Swapping residues in a nanobody against an archaeal UbiX family flavin prenyltransferase

The target here is a UbiX family flavin prenyltransferase from Archaea, and the sequence below may be only one domain of it. Enzymes of this family make the prenylated flavin cofactor used by partner decarboxylases. The binder is a nanobody, a single antibody domain of 124 residues, which reaches its target mainly through three loops, CDR1, CDR2 and CDR3. Both chains are numbered sequentially from their first residue, so these are not standard antibody numbers.

Target sequence: MNIVVGITGASGYRLAHEVVRGLGEHEVNVHLITTKPAETIAAIEGENPERTRELAYRHYREDELEACISSSTCPMDGMVIVPCSLKSLSAITHGYCNNLIIRCAENMLRMKKPLVVMPRETPLSAQALDNMAQLVRDGAIMLPPIIEYYTRPHTIEDLNHFFVGKVLDTFAIKHNYPKWRGIR

Starting nanobody: QVQLQESGGGLVQTGGSLRLSCKASGRTSSIYRMAWSRQAPGKQREFVASISWESGFEYYSGSVKGRFTVSRDNAKETVYLQMNDLKPEDSAVYYCAASVTRPGPVAHKYFKYWGRGTQVTVSS

No one measured anything here: the structures are computed models, and each verdict on binding comes from a predicted score for the interface. Whether any of these designs truly binds is unknown.

The site is a strongly charged patch. Its helices supply Arg14, His17, Arg21, Gly24, Glu25, Glu50, Arg51, Glu54, Leu55 and Glu157, its loops supply Glu27, Val28, Asn48, Ala56 and Tyr57, and Asn29 lies in a strand. In the starting model, much of the nanobody gathered around target Glu54. Tyr32 and Arg33 in CDR1 reached it, as did Ser52, Ser55, Phe57 and Tyr59 in CDR2 and Pro103 and Gly104 in CDR3. The rest of CDR3 ran along target Gly24, Glu25, Glu27 and Asn29. In the framework, Lys65 formed a salt bridge with target Glu157. Each mutant below was made from the template, meaning the best design so far.

The first mutant carried one swap in CDR2, Ser52 to Arg. Predicted affinity fell sharply, and the template stayed as it was. Ser52 had hydrogen-bonded to target Glu54, while the model of the Arg version was too uncertain to show what replaced that contact. Arg's positive charge ought to suit a glutamate, so the likelier problem is its bulk in a spot that had held a small side chain.

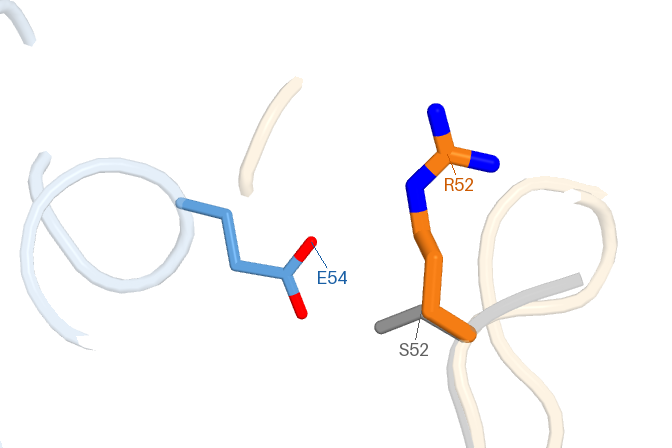
Close-up of Ser52 to Arg, laid onto the earlier design's pose, with the old side chain gray, the new one orange and target Glu54 blue. Dashes in these pictures mark polar contacts in a single prediction; a bond that most other predictions lack is treated as absent in the text.

Next came a double mutant, Tyr59 to Phe in CDR2 with Ala107 to Ser in CDR3. It ranked far worse, so neither swap was kept. Tyr59 had packed on target Arg51, Glu54 and Leu55, and its side chain had hydrogen-bonded to Glu54 and to the backbone of Arg51. Phe keeps the ring but has no hydroxyl, so it cannot make those hydrogen bonds, which may explain part of the drop. Ala107 had packed on target Glu25. The mutant's pose was unreliable, and this result alone can't divide the blame.

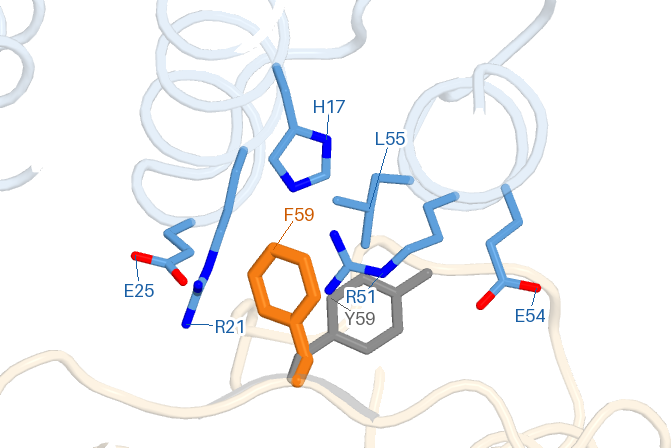
Close-up of Tyr59 to Phe, laid onto the earlier design's pose, with target residues His17, Arg21, Glu25, Arg51, Glu54 and Leu55.

Val106 to Leu, in CDR3, gave a mutant whose predicted affinity was higher, and it became the new template. Val106 had packed on target Glu25. Leu106 lay against target Arg21 and Leu55 instead. The gain probably reflects the longer greasy side chain finding a greasy partner in Leu55, where Val had faced a charged residue.

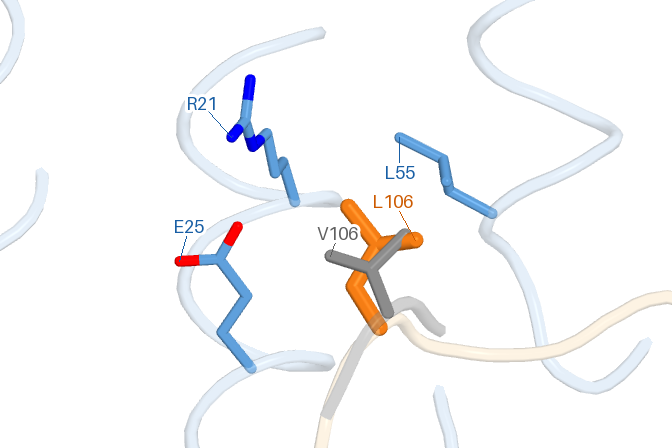
Close-up of Val106 to Leu, with target residues Arg21, Glu25 and Leu55.

The swap of Pro103 to Met, also in CDR3, ranked worse and was dropped. In the template, Pro103 made only light contact with target Glu54 and Ala56. Met103 kept a slight touch on Ala56 and lost the one on Glu54. Met is longer and more flexible than Pro, and a plausible reading is that the added freedom cost something while bringing no new contact.

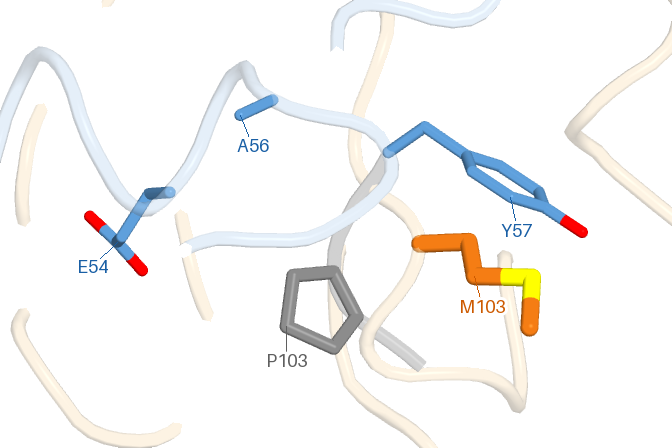
Close-up of Pro103 to Met, with target residues Glu54, Ala56 and Tyr57.

Another double mutant joined Ser55 to Lys in CDR2 with Arg102 to Lys in CDR3. Predicted affinity rose, and both swaps went into the template. Ser55 had hydrogen-bonded to target Glu54, whereas Lys55 packed on target Glu50 and formed a salt bridge with it. Residue 102 had no steady contact with the target before or after. The new pairing of opposite charges is the visible candidate for the gain, but the swaps were never tested apart.

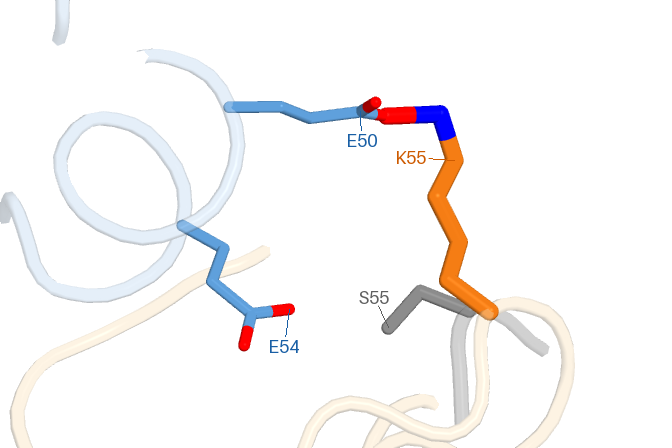
Close-up of Ser55 to Lys, with target residues Glu50 and Glu54.

Lys55 to Leu and Pro105 to Trp were then made together. This mutant ranked far worse, and the template kept Lys55 and Pro105. Leu55 of the nanobody still packed on target Glu50 but, having no charge, could not keep the salt bridge. Trp105 gave up target Ala56 and Tyr57, stayed on Gly24, and gained Asn29 and a hydrogen bond to the backbone of the target's own Leu55. Lys109 also gained a salt bridge with target Glu27. Against that, Tyr32 and Arg33 each lost a hydrogen bond at Glu54, and Pro103 moved off Glu54 onto Tyr57. The bulky Trp may have shifted the loop, though the two swaps can't be separated here.

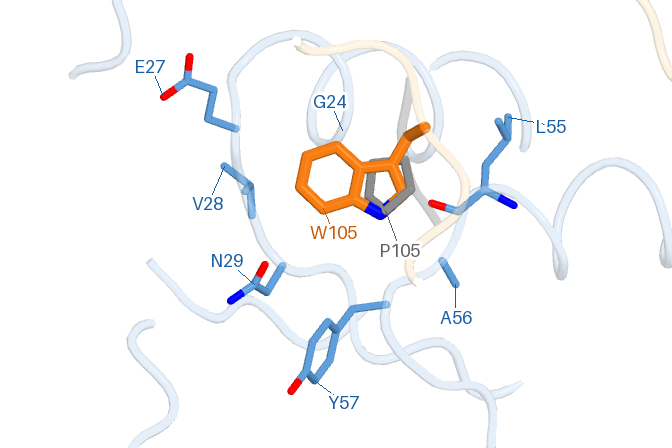
Close-up of Pro105 to Trp, with target residues Gly24, Glu27, Val28, Asn29, Leu55, Ala56 and Tyr57.

For the mutant with Leu106 to Ile, predicted affinity was lower, and Leu stayed. Leu106 had packed on target Arg21 and Leu55. Ile106 packed on Glu25, the same residue Val106 had touched in the starting design. Ile and Leu are equally greasy and equal in size, so shape is the probable cause: like Val, Ile branches right next to the backbone, and neither reached target Leu55.

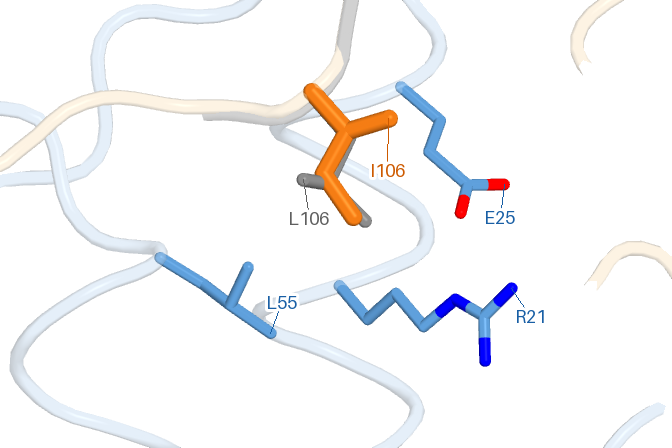
Close-up of Leu106 to Ile, with target residues Arg21, Glu25 and Leu55.

Arg33 to Lys in CDR1 was paired with Ala107 to Asp in CDR3. The pair ranked far worse and was not carried forward. Arg33 had held target Glu54 by a salt bridge and by a hydrogen bond to its backbone, and Lys33 scarcely met it. Ala107 had packed on target Glu25 and Glu27, while Asp107 made only faint contact with Gly24 and Glu25. Lys109 also lost its hydrogen bond to the backbone of Glu27. An acidic side chain beside two glutamates should be repelled, which likely hurt, but the share owed to each swap is unknown.

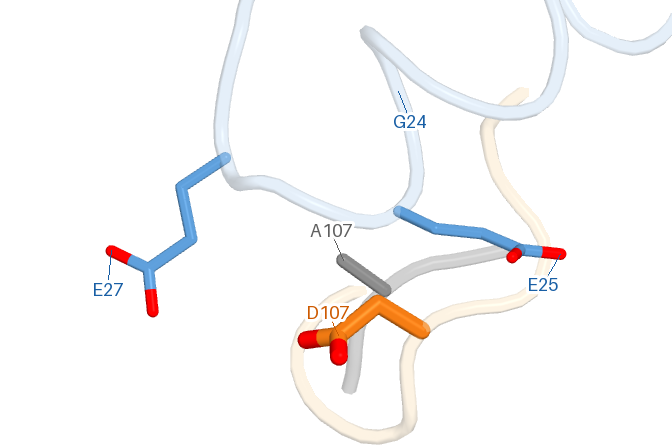
Close-up of Ala107 to Asp, with target residues Gly24, Glu25 and Glu27.

Position 103 came up again with Pro103 to Arg. Predicted affinity fell, and the template did not change. Pro103 had packed on target Glu54, and so did Arg103, but no salt bridge appeared between them, and Tyr32 lost its hydrogen bond to the same glutamate. Perhaps the larger side chain crowded its neighbor there.

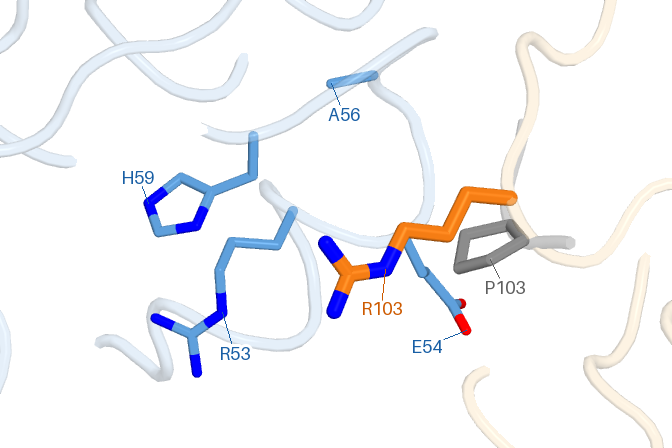
Close-up of Pro103 to Arg, with target residues Arg53, Glu54, Ala56 and His59.

The mutant with Ala107 to Leu ranked worse, leaving Ala107 in place. Both side chains packed on target Glu25 and Glu27. Around them, Lys109 exchanged a hydrogen bond to the backbone of Glu27 for a salt bridge with that residue, and Phe57 and Tyr59 came away from Glu54, with Phe57 picking up Asn48. A larger greasy side chain facing two charged residues has little to gain, which fits the result.

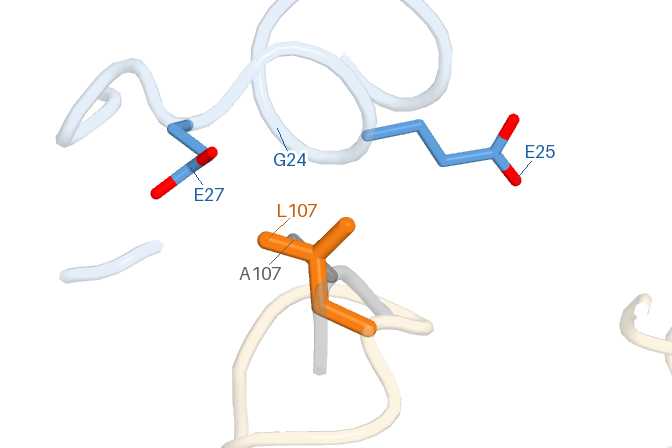
Close-up of Ala107 to Leu, with target residues Gly24, Glu25 and Glu27.

Thr101 to Asn, near the start of CDR3, ranked better and joined the template. Neither Thr101 nor Asn101 had a steady contact with the target, and no other contact changed. The contacts therefore don't explain the gain.

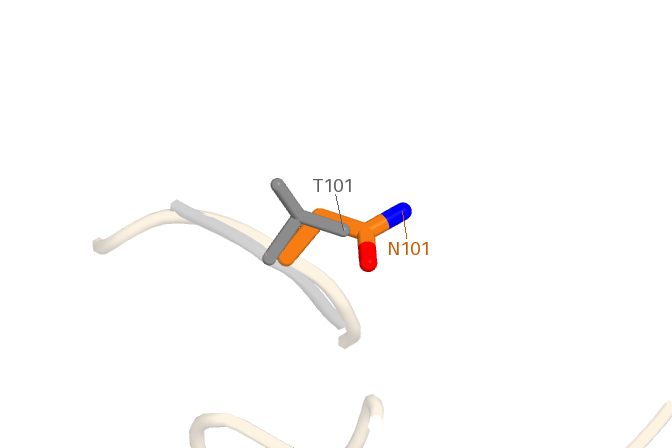
Close-up of Thr101 to Asn, where no target residue is near enough to be drawn.

Ala107 to Leu was then repeated in the template that now held Asn101. Predicted affinity was again lower, and Ala stayed. Leu107 packed on target Glu25 and Glu27 just as Ala107 had. Lys109 again traded its backbone hydrogen bond for a salt bridge with Glu27, and this time Pro105 lost target Ala56 and Tyr57. The extra bulk seems to have bought no new contact of its own while its neighbors shifted.

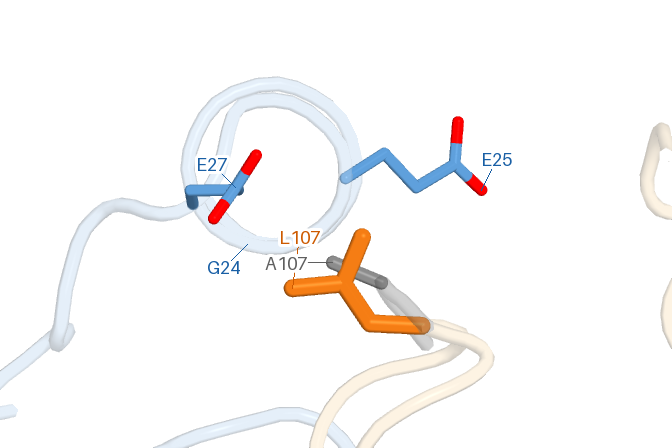
Close-up of Ala107 to Leu in the later template, with target residues Gly24, Glu25 and Glu27.

With Ala107 to Ser, the same position received a small polar side chain. This mutant also ranked worse and was set aside. Ser107 kept the packing on target Glu25 and Glu27 and added a hydrogen bond to the backbone of Gly24, but Tyr110 lost its hydrogen bond to the backbone of Glu27. One hydrogen bond in for one out may be no bargain, since a polar group also has to give up water to make it.

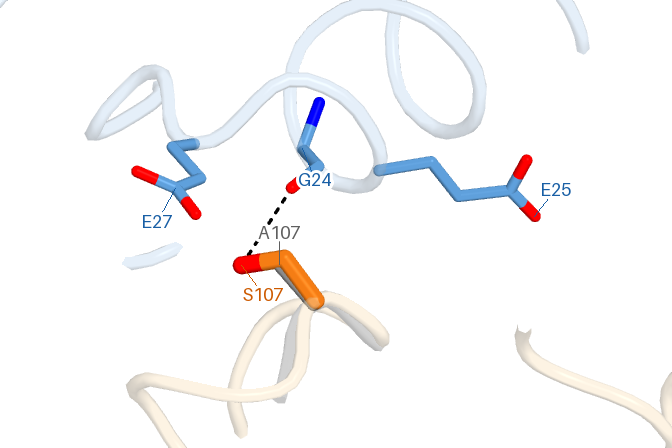
Close-up of Ala107 to Ser, with target residues Gly24, Glu25 and Glu27.

Pro105 to Phe put an aromatic ring in the middle of CDR3. Predicted affinity dropped a long way, and Pro105 was retained. Pro105 had packed on target Gly24, Ala56 and Tyr57, and Phe105 kept only Tyr57. Leu106 gained Glu25, but Tyr32 and Arg33 each lost a hydrogen bond at Glu54, and Pro103 came off that residue too. Those same losses accompanied Trp105, so a large ring at this position probably pushes the neighboring contacts out of place.

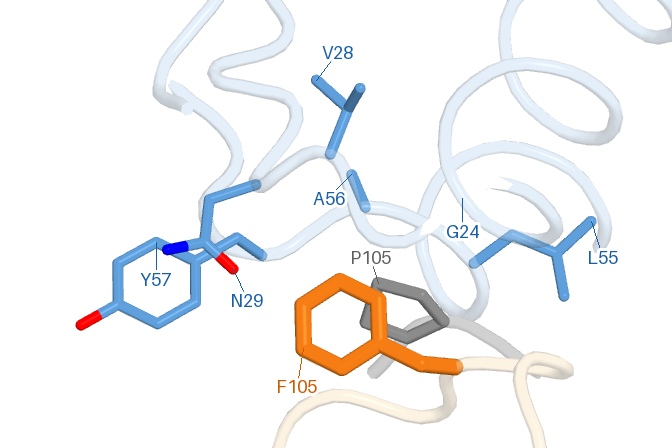
Close-up of Pro105 to Phe, with target residues Gly24, Val28, Asn29, Leu55, Ala56 and Tyr57.

Pro103 to Arg was also made again, now with Asn101 present. It ranked far worse, and Pro103 remained. Arg103 left target Glu54 and only brushed Ala56 and Tyr57. Pro105 lost Tyr57, and Tyr110 lost its hydrogen bonds to the backbones of Glu27 and Val28. As before, Arg's charge found no partner, so its size and flexibility look like a cost without a return.

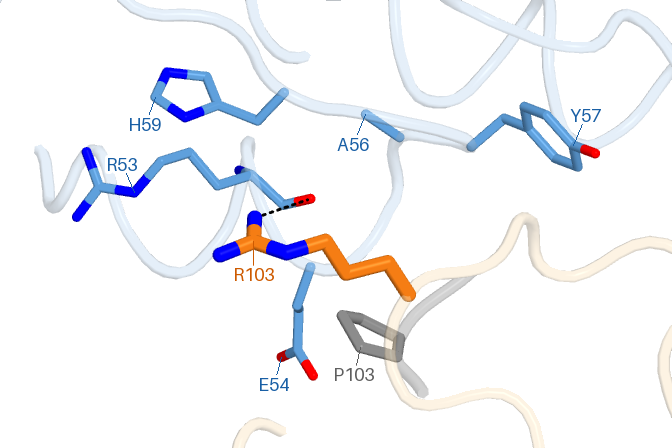
Close-up of Pro103 to Arg in the later template, with target residues Arg53, Glu54, Ala56, Tyr57 and His59.

Tyr32 to Trp, in CDR1, left predicted affinity essentially unchanged, and the template kept Tyr32. Tyr32 had hydrogen-bonded to target Glu54, while Trp32 packed on it. The broader aromatic surface may have roughly made up for the lost hydrogen bond.

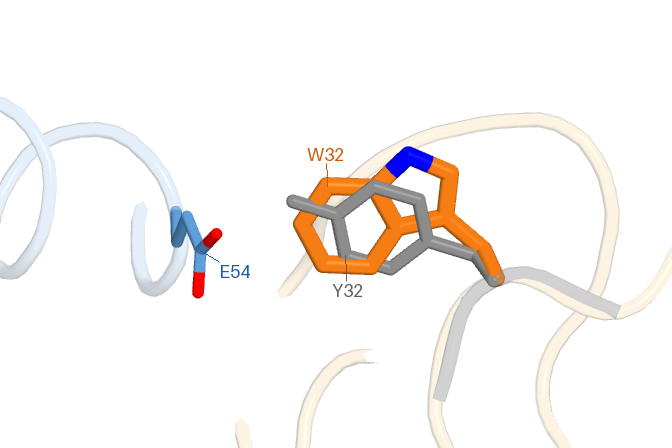
Close-up of Tyr32 to Trp, with target residue Glu54.

That leaves the template with Asn101 as the best design overall. It differs from the start by Ser55 to Lys, Thr101 to Asn, Arg102 to Lys and Val106 to Leu, and it ranked far better than the starting nanobody, with a confidently predicted interface.

Final nanobody: QVQLQESGGGLVQTGGSLRLSCKASGRTSSIYRMAWSRQAPGKQREFVASISWEKGFEYYSGSVKGRFTVSRDNAKETVYLQMNDLKPEDSAVYYCAASVNKPGPLAHKYFKYWGRGTQVTVSS

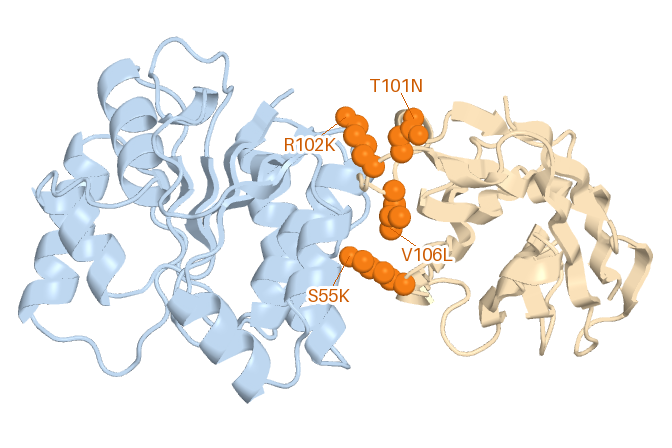
The whole final complex, with the target pale blue, the nanobody pale orange, and the side chains that differ from the start shown as orange spheres.

What the predictions favor for this target is a binder that answers its glutamates and keeps CDR3 compact. Target Glu54 is the hub. Arg33 meets it with a salt bridge, and Tyr59 adds hydrogen bonds and packing; mutants that changed either one ranked far worse, though each carried a second swap. Position 32 takes Tyr or Trp about equally well. Position 52 favors a small Ser over a bulky Arg. At position 55, a positive Lys facing target Glu50 looks good, with the doubt that it arrived alongside Arg102 to Lys and was removed alongside Pro105 to Trp.

In CDR3, position 106 wants a greasy side chain of the right shape: Leu, which reached target Leu55, ranked above both Val and Ile. Positions 103 and 105 favor Pro. Met and Arg ranked lower at 103, as did Phe at 105, and Trp fared badly there in a double mutant. Position 107 favors Ala, since Leu and Ser each ranked worse alone, and an acidic residue beside target Glu25 and Glu27 is best avoided on charge grounds, though Asp was only seen with a second swap. Asn101 helped for reasons the contacts don't show. Phe57, Lys65, Lys109 and Tyr110 also touch the target in the final model, but they were never varied, so their importance remains an assumption.